# Tuning a minibinder against a JAB domain-containing protein

The target, from a JAB domain-containing protein of unclassified Xanthomonadaceae: MLYDFENHYLLDFIPDGAIESGWLNPQCTCPKTAEETEAWVDAIASNMAKEIKSKPDYLEVEYVGVIYRHTDGQIKAGVILQGSSKNAPLGRAITESGTTPEMIMAVIHNHPEKSFSSGDKEKMINTLPSEGDWKNAEYLFKERESGITYYIIGTDHKIREYEYEDREEWIRKLVRLRTGSGNRRLVPTPSIPDDLPPPNPCPIHGESP

The starting binder, 64 residues long: MKEILKIIEKLIEKAKSEEEFSKIYVKIRMLEPNKEELGLSEEEVEEIYEEFFDAYEEYVEENQ

Predicted structure:
């Protein structure tokens, strides 16, 4: 797909009287299905991940951001805040983005190297949500009463998505990895492309959701 | 087998990097919302997902 950013800008420029003259009405480009909505959130997350990866210390400390449904109906990226080597200020990220927990669709943060010891198992664990991440997801799920997506940027510089509804499977896999000797069956979700274009504003509803 | 599935299968067979699997993943994810237009059954979409995840699992195991 090419949501051509320039094509969306061209569609936003409609001369006065074009509709009355039979000029083609611009079509709504907002996501209409759950799958299209997920693709929009992925694109926002991919671009937020680029910002996090641009921080000189992102392998040393956690950064966190949220993706939320704005009161105008659009899906927006929140602010990205710096945390510590062990945690990130999710509550502040929500508040400083001007939103509330029930509007949060997704959380994105990185897992720095200092959070994990070296080794093959620890590198695999680095690609997964932590127990704390699932507790935050549970909190947001209860407030929103809808699905919550967690995006993890591992030390492999890849962004991966995890759905709260799949948490029991991922928690089970993590426990097996930590307690099992020679377990080689942990496979994280596939990563999301680093080069997803940012969502373009809907020509009818303005800024991208 | 539909041509789109054959193309995806060839991409899966050739994939050798996380980046390549990542691009295939997003293509497969768009099959469901376009299933009717593409003439795909639910079973065909499930089969290509299974094939993809089997290949990705092998890739991850070889590169851990």
């Amino acid at each position: 797909m090419l949501y051509d950013f320039e094509n969306h800008y061209l569609l936003d420029f409609i001369p006065d009287g074009a509709i009355e003259s039979g000029w083609l009405n611009p079509q709504c480009t907002c996501p209409k299905t759950a799958e299209e909505t997920e693709a929009w959130v992925d694109a926002i997350a991919s671009n937020m991940a680029k910002e996090i990866k641009s921080k000189p210390d992102y392998l040393e400390v956690e950064y966190v951001g949220v993706i939320y449904r704005h009161t105008d109906g659009q899906i927006k990226a929140g602010v990205i805040l710096q945390g510590s080597s062990k945690n990130a200020p999710l509550g502040r990220a929500i508040t400083e983005s001007g939103t509330t927990p029930e509007m949060i669709m997704a959380v994105i943060h990185n897992h720095p190297e200092k959070s994990f010891s070296s080794g093959d198992k620890e590198k695999m664990i680095n690609t997964l949500p932590s127990e704390g991440d699932w507790k935050n997801a549970e909190y947001l799920f209860k407030e929103r009463e809808s699905g919550i997506t967690y995006y993890i940027i591992g030390t492999d510089h890849k962004i991966r998505e995890y759905e709260y509804e799949d948490r029991e499977e991922w928690i089970r896999k993590l426990v097996r990895l930590r307690t099992g000797s020679g377990n080689r069956r942990l496979v994280p979700t596939p990563s999301i492309p680093d080069d997803l274009p940012p969502p373009n504003p809907c020509p009818i509803h303005g800024e991208s959701p | 087998m539909k041509e789109i599935l054959k193309i995806i299968e060839k991409l899966i067979e050739k994939a050798k990097s996380e980046e390549e699997f990542s691009k295939i993943y997003v293509k497969i994810r768009m099959l469901e919302p376009n299933k009717e237009e593409l003439g795909l059954s639910e079973e065909e979409v499930e089969e290509i997902y299974e094939e993809f995840f089997d290949a990705y699992e092998e890739y991850v195991e070889e590169n851990q």

The site includes a proline-rich target loop, from Leu186 to Pro193, against which the binder's second and third helices lie. The second helix also meets the target's basic Lys158 and Arg160 and an acidic patch formed by Glu38, Asp42 and Glu161. All structures and binding outcomes here are computed predictions, not measurements.

Each candidate is compared with the baseline, the best design so far.

## 1. Arginine 29 to asparagine

The binder's Arg29, on helix 2, forms salt bridges with the target's acidic patch. What is the verdict on changing it to asparagine?

Strongly detrimental to predicted binding. No reliable pose emerges, probably because a short, neutral side chain can neither reach across the patch nor balance its charge.

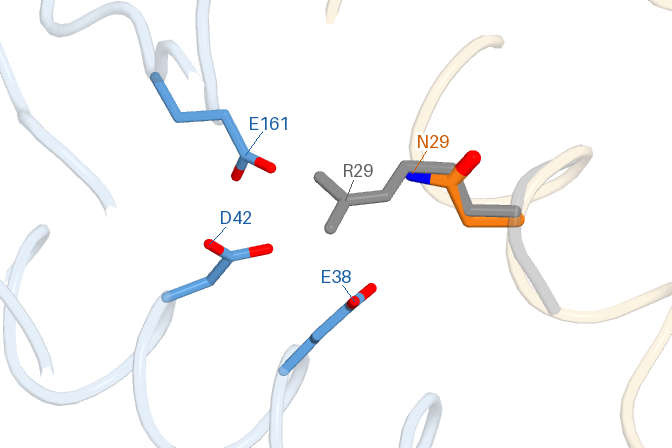
Arginine 29 (gray) to asparagine (orange), overlaid on the earlier pose, with target Glu38, Asp42 and Glu161 in blue. Only one of the repeated predictions is pictured each time, with dashes for its possible hydrogen bonds; the description keeps to bonds found in a majority of the models.

## 2. Serine 22 to aspartate

On binder helix 2, Ser22 hydrogen-bonds to the backbone and side chain of target Ser191 and rests against Pro193. What does aspartate here do to affinity?

It sharply lowers predicted affinity, leaving the binder's placement uncertain. A bulkier, charged group may be hard to accommodate so close to the loop's backbone.

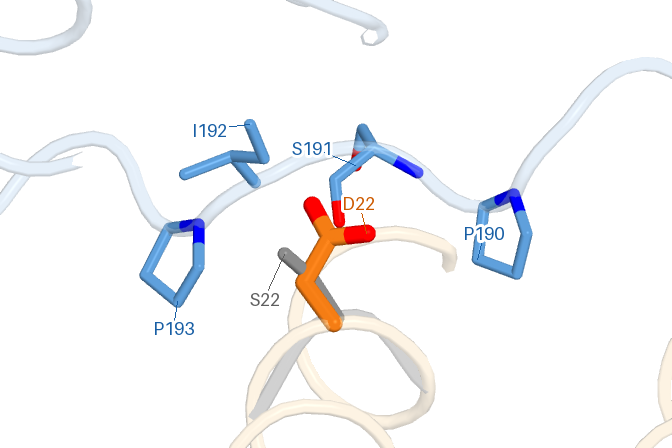
Serine 22 to aspartate, overlaid on the earlier pose beside target Pro190 through Pro193.

## 3. Serine 22 to alanine

Alanine removes the hydroxyl that binder Ser22 offers target Ser191. Compared with the baseline, does this version bind better?

No, predicted binding declines steeply, and no convincing complex forms. Since alanine adds neither bulk nor charge, the hydroxyl's hydrogen bonds themselves seem to matter.

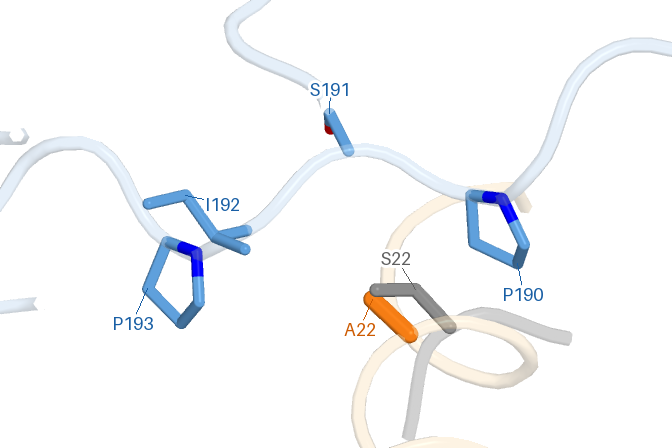
Serine 22 to alanine, with target Pro190 through Pro193.

## 4. Serine 22 to phenylalanine, tyrosine 56 to glutamine

This candidate replaces binder Ser22, beside target Ser191, with phenylalanine. Glutamine replaces Tyr56 on binder helix 3, which lies against target Val187 and Pro190. Is it worse than the baseline?

Yes, it is predicted to be far worse, with no dependable pose. Crowding at position 22 and lost ring packing at 56 are both plausible causes.

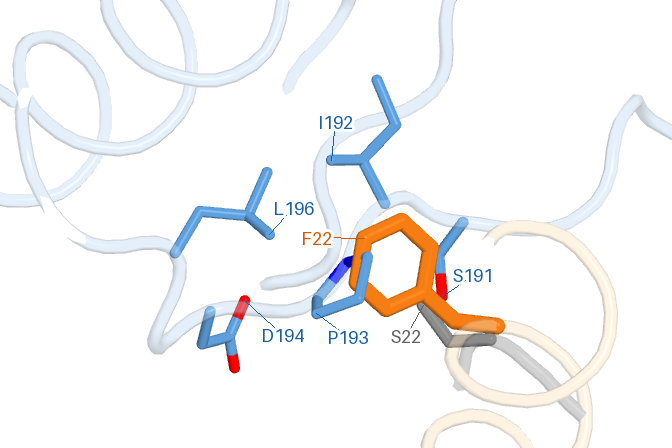
Serine 22 to phenylalanine, overlaid on the earlier pose near target Ser191, Pro193 and Leu196.

## 5. Glutamate 32 to asparagine, proline 33 to alanine

On binder helix 2, Glu32 grazes target Glu35, while Pro33 sits against it. What is the verdict on asparagine and alanine, respectively?

Beneficial in the prediction, so both edits enter the baseline. The contacts stay much the same and do not explain the gain. Less charge repulsion or a more relaxed helix without proline could contribute.

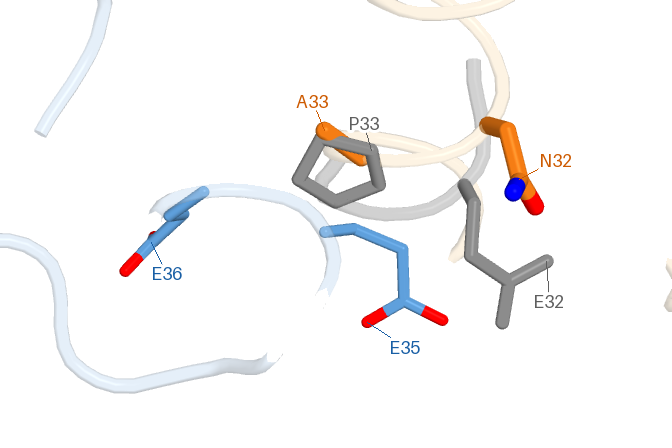
Glutamate 32 to asparagine and proline 33 to alanine near target Glu35 and Glu36, with the old binder overlaid on the new pose.

## 6. Serine 22 to threonine, lysine 23 to histidine

Binder Ser22 hydrogen-bonds to the backbone of target Ser191, and its neighbor Lys23 just brushes target Pro193. What do threonine at 22 and histidine at 23 do to affinity?

They greatly lower predicted affinity, and the binder cannot be placed reliably. Threonine keeps a hydroxyl, but its extra methyl may crowd the loop. Histidine could also be responsible.

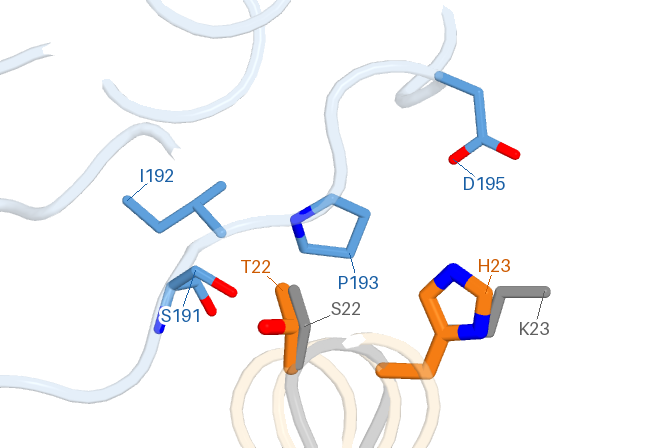
Serine 22 to threonine and lysine 23 to histidine, overlaid on the earlier pose near target Ser191, Pro193 and Asp195.

## 7. Glutamates 37 and 61 to leucine

Neither Glu37 on binder helix 2 nor Glu61 on helix 3 touches the target consistently. With leucine at both, does binding improve over the baseline?

Yes, predicted binding improves greatly, and both edits carry forward. Leu37 now meets target Trp23, while Leu61 lies against target Arg185 and Val187. Added nonpolar packing probably helps, though neither edit can be credited alone.

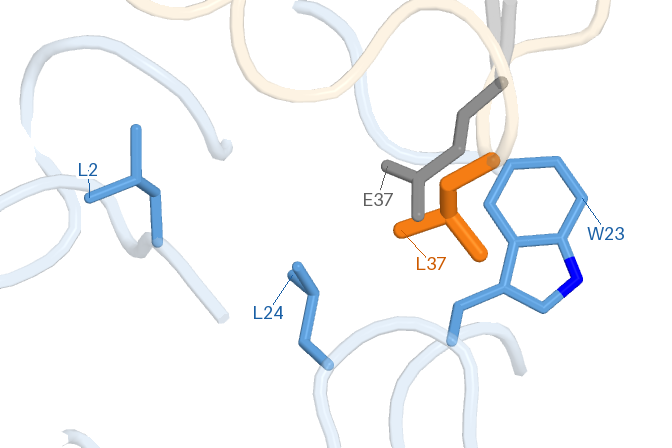
Glutamate 37 to leucine, with target Leu2, Trp23 and Leu24.

## 8. Leucine 11 to histidine, tyrosine 56 to phenylalanine

Leu11, on binder helix 1, has no lasting target contact, while binder Tyr56 leans on target Val187 and Pro190. Is a candidate with histidine at 11 and phenylalanine at 56 worse than the baseline?

Yes, its predicted binding is worse. Phe56 keeps those partners and adds target Thr189, but the pose shifts. Binder Val26 gains target Ile192, while binder Ile7 and Lys27 lose target Phe13 and Tyr9, respectively, and binder Ser22 loses its hydrogen bond to the Ser191 side chain. The missing tyrosine hydroxyl may matter, or His11, still off the interface, may disturb the binder's fold.

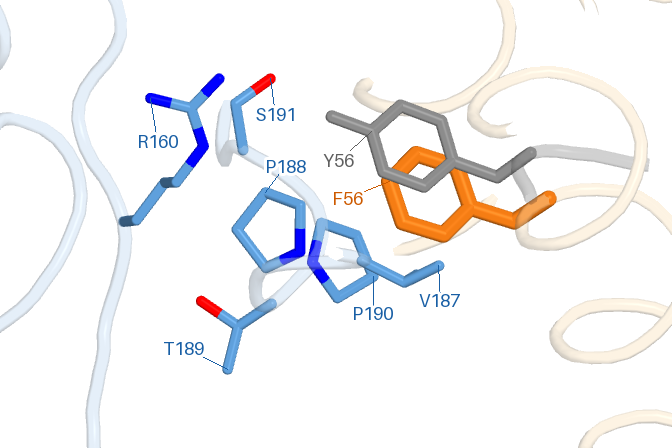
Tyrosine 56 to phenylalanine, with target Arg160 and Val187 through Ser191.

## 9. Methionine 30 to isoleucine, tyrosine 56 to leucine

Met30, on binder helix 2, touches target Tyr3, and binder Tyr56 covers target Val187 and Pro190. What is the verdict on isoleucine at 30 with leucine at 56?

Very detrimental, as modelled, with no trustworthy pose. Leucine may be a poor substitute for a flat ring against proline, although isoleucine's branched shape could also interfere.

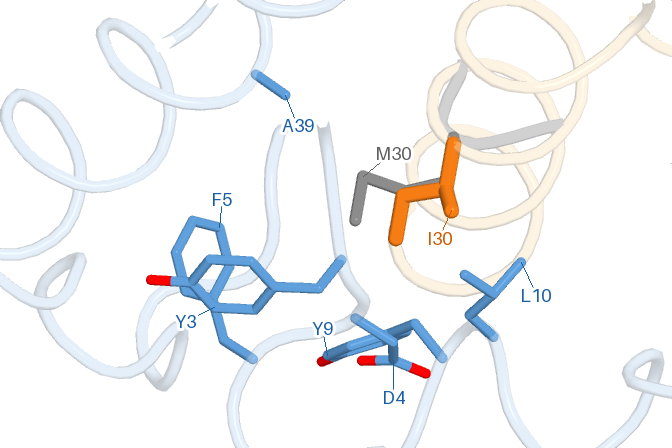
Methionine 30 to isoleucine, overlaid on the earlier pose near target Tyr3, Tyr9 and Leu10.

## 10. Valine 45 to isoleucine

Val45, on binder helix 3, makes no persistent contact with the target. What does isoleucine here do to affinity?

It leaves predicted affinity about the same, so the baseline stands. Ile45 also stays off the interface, where a small, conservative change presumably matters little.

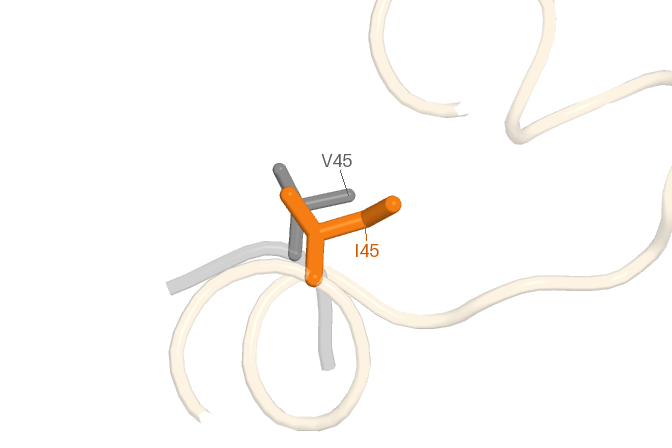
Valine 45 to isoleucine, with no target residue near enough to draw.

## 11. Isoleucine 4 to threonine

Ile4, on binder helix 1, rests on target Phe13. Does threonine improve binding over the baseline?

No, predicted binding is on a par, and the edit is dropped. Thr4 still touches Phe13, and binder Val26 picks up target Leu196. Position 4 apparently tolerates a smaller, more polar side chain.

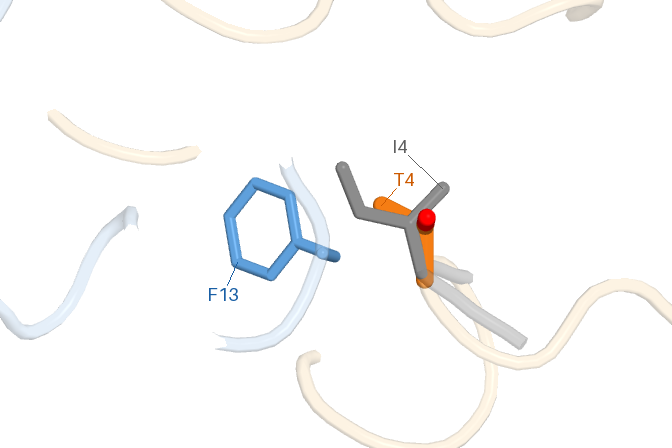
Isoleucine 4 to threonine, beside target Phe13.

## 12. Glutamate 18 to tyrosine, alanine 33 to asparagine

On binder helix 2, Glu18 forms a salt bridge with target Arg160, hydrogen-bonds to Ser191 and lies against Lys158. Binder Ala33 touches target Glu35. Is a candidate with tyrosine at 18 and asparagine at 33 worse than the baseline?

Yes, far worse in the prediction, which yields no clear pose. Losing an acid beside the target's basic residues is a likely cause, but the asparagine's share is unknown.

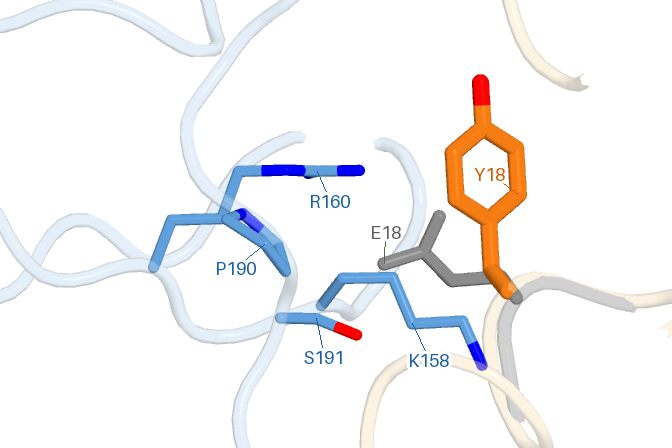
Glutamate 18 to tyrosine, overlaid on the earlier pose near target Lys158, Arg160 and Ser191.

## 13. Arginine 29 to lysine

Binder Arg29 pairs with target Glu38, Asp42 and Glu161. What is the verdict on lysine?

Beneficial to predicted binding, so it joins the baseline. Lys29 keeps the salt bridges and adds packing against Glu38. Elsewhere, binder Val26 gains target Leu196, while binder Met30 loses target Tyr3. Together with the asparagine result, this suggests the patch needs a long, positive side chain, and lysine's slimmer tip may fit better.

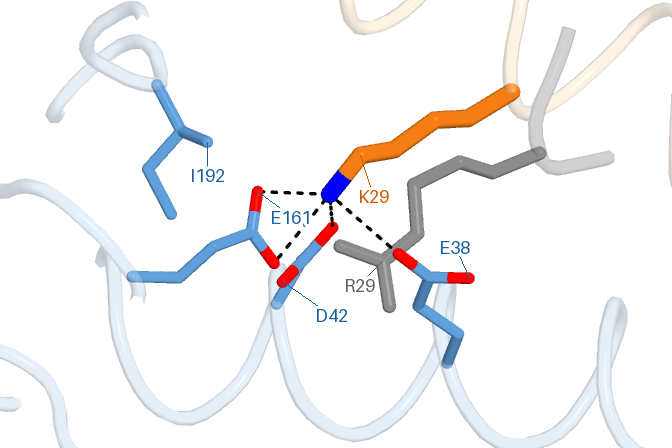
Arginine 29 to lysine, with target Glu38, Asp42, Glu161 and Ile192.

## 14. Leucine 31 to phenylalanine, tyrosine 56 to aspartate

Leu31, on binder helix 2, has no regular target partner, whereas binder Tyr56 sits on target Val187 and Pro190. What do phenylalanine at 31 and aspartate at 56 do to affinity?

They lower predicted affinity drastically, leaving no credible pose. A small, charged group probably suits that nonpolar surface poorly, and Phe31 might also strain the binder's fold.

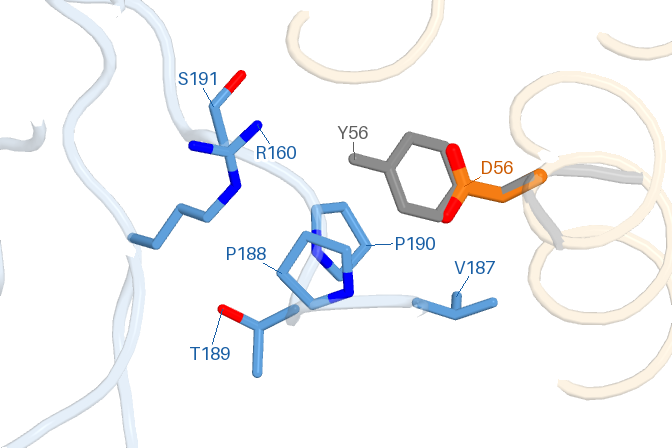
Tyrosine 56 to aspartate, overlaid on the earlier pose near target Arg160 and Val187 through Ser191.

## 15. Glutamate 18 to aspartate, leucine 31 to valine

Binder Glu18 links target Arg160 and Ser191, while binder Leu31 stays off the interface. Does shortening them to aspartate and valine improve binding over the baseline?

No, predicted binding declines severely, and the pose becomes uncertain. Aspartate keeps the charge but may lack the reach, although an effect of valine cannot be excluded.

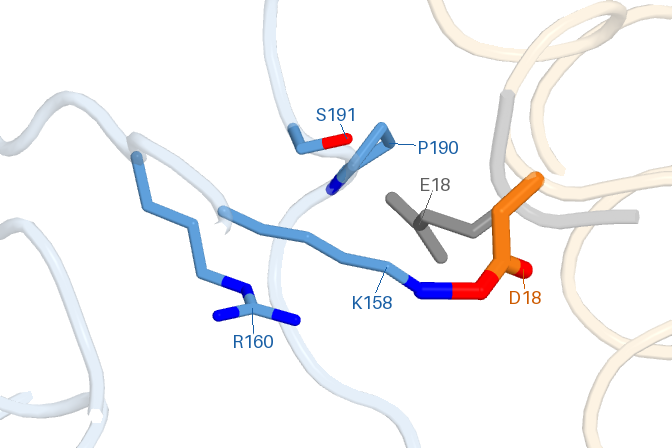
Glutamate 18 to aspartate, with target Lys158, Arg160, Pro190 and Ser191.

## What this target wants from a binder

The best design is candidate 13: MKEILKIIEKLIEKAKSEEEFSKIYVKIKMLNANKELLGLSEEEVEEIYEEFFDAYEEYVLENQ

It carries Lys29, Asn32, Ala33, Leu37 and Leu61, and is predicted to bind far better than the start, with a confidently modelled interface.

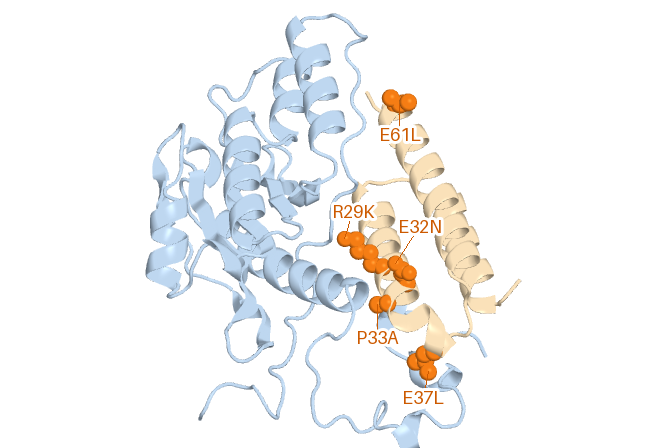
The final complex, with the target pale blue, the binder pale orange and side chains that differ from the start as orange spheres.

The clearest evidence comes from single edits. The predictions favor serine at binder position 22, offering a small hydroxyl to target Ser191, and a long, positive side chain at 29, preferably lysine, facing the acidic patch.

Paired edits suggest keeping glutamate at 18 to reach target Arg160 and Ser191, and tyrosine at 56 against target Val187 and Pro190. Binder Tyr25, Phe52, Phe53 and Val60 also cover that stretch, though none is varied here. The predictions further favor leucines at 37 and 61 together, meeting target Trp23, Arg185 and Val187, and asparagine at 32 with alanine at 33, near target Glu35.

They disfavor removing the hydroxyl or adding bulk or charge at 22, and placing a short, neutral residue at 29. With less certainty, they also disfavor shortening or neutralizing the acid at 18 and replacing the tyrosine at 56.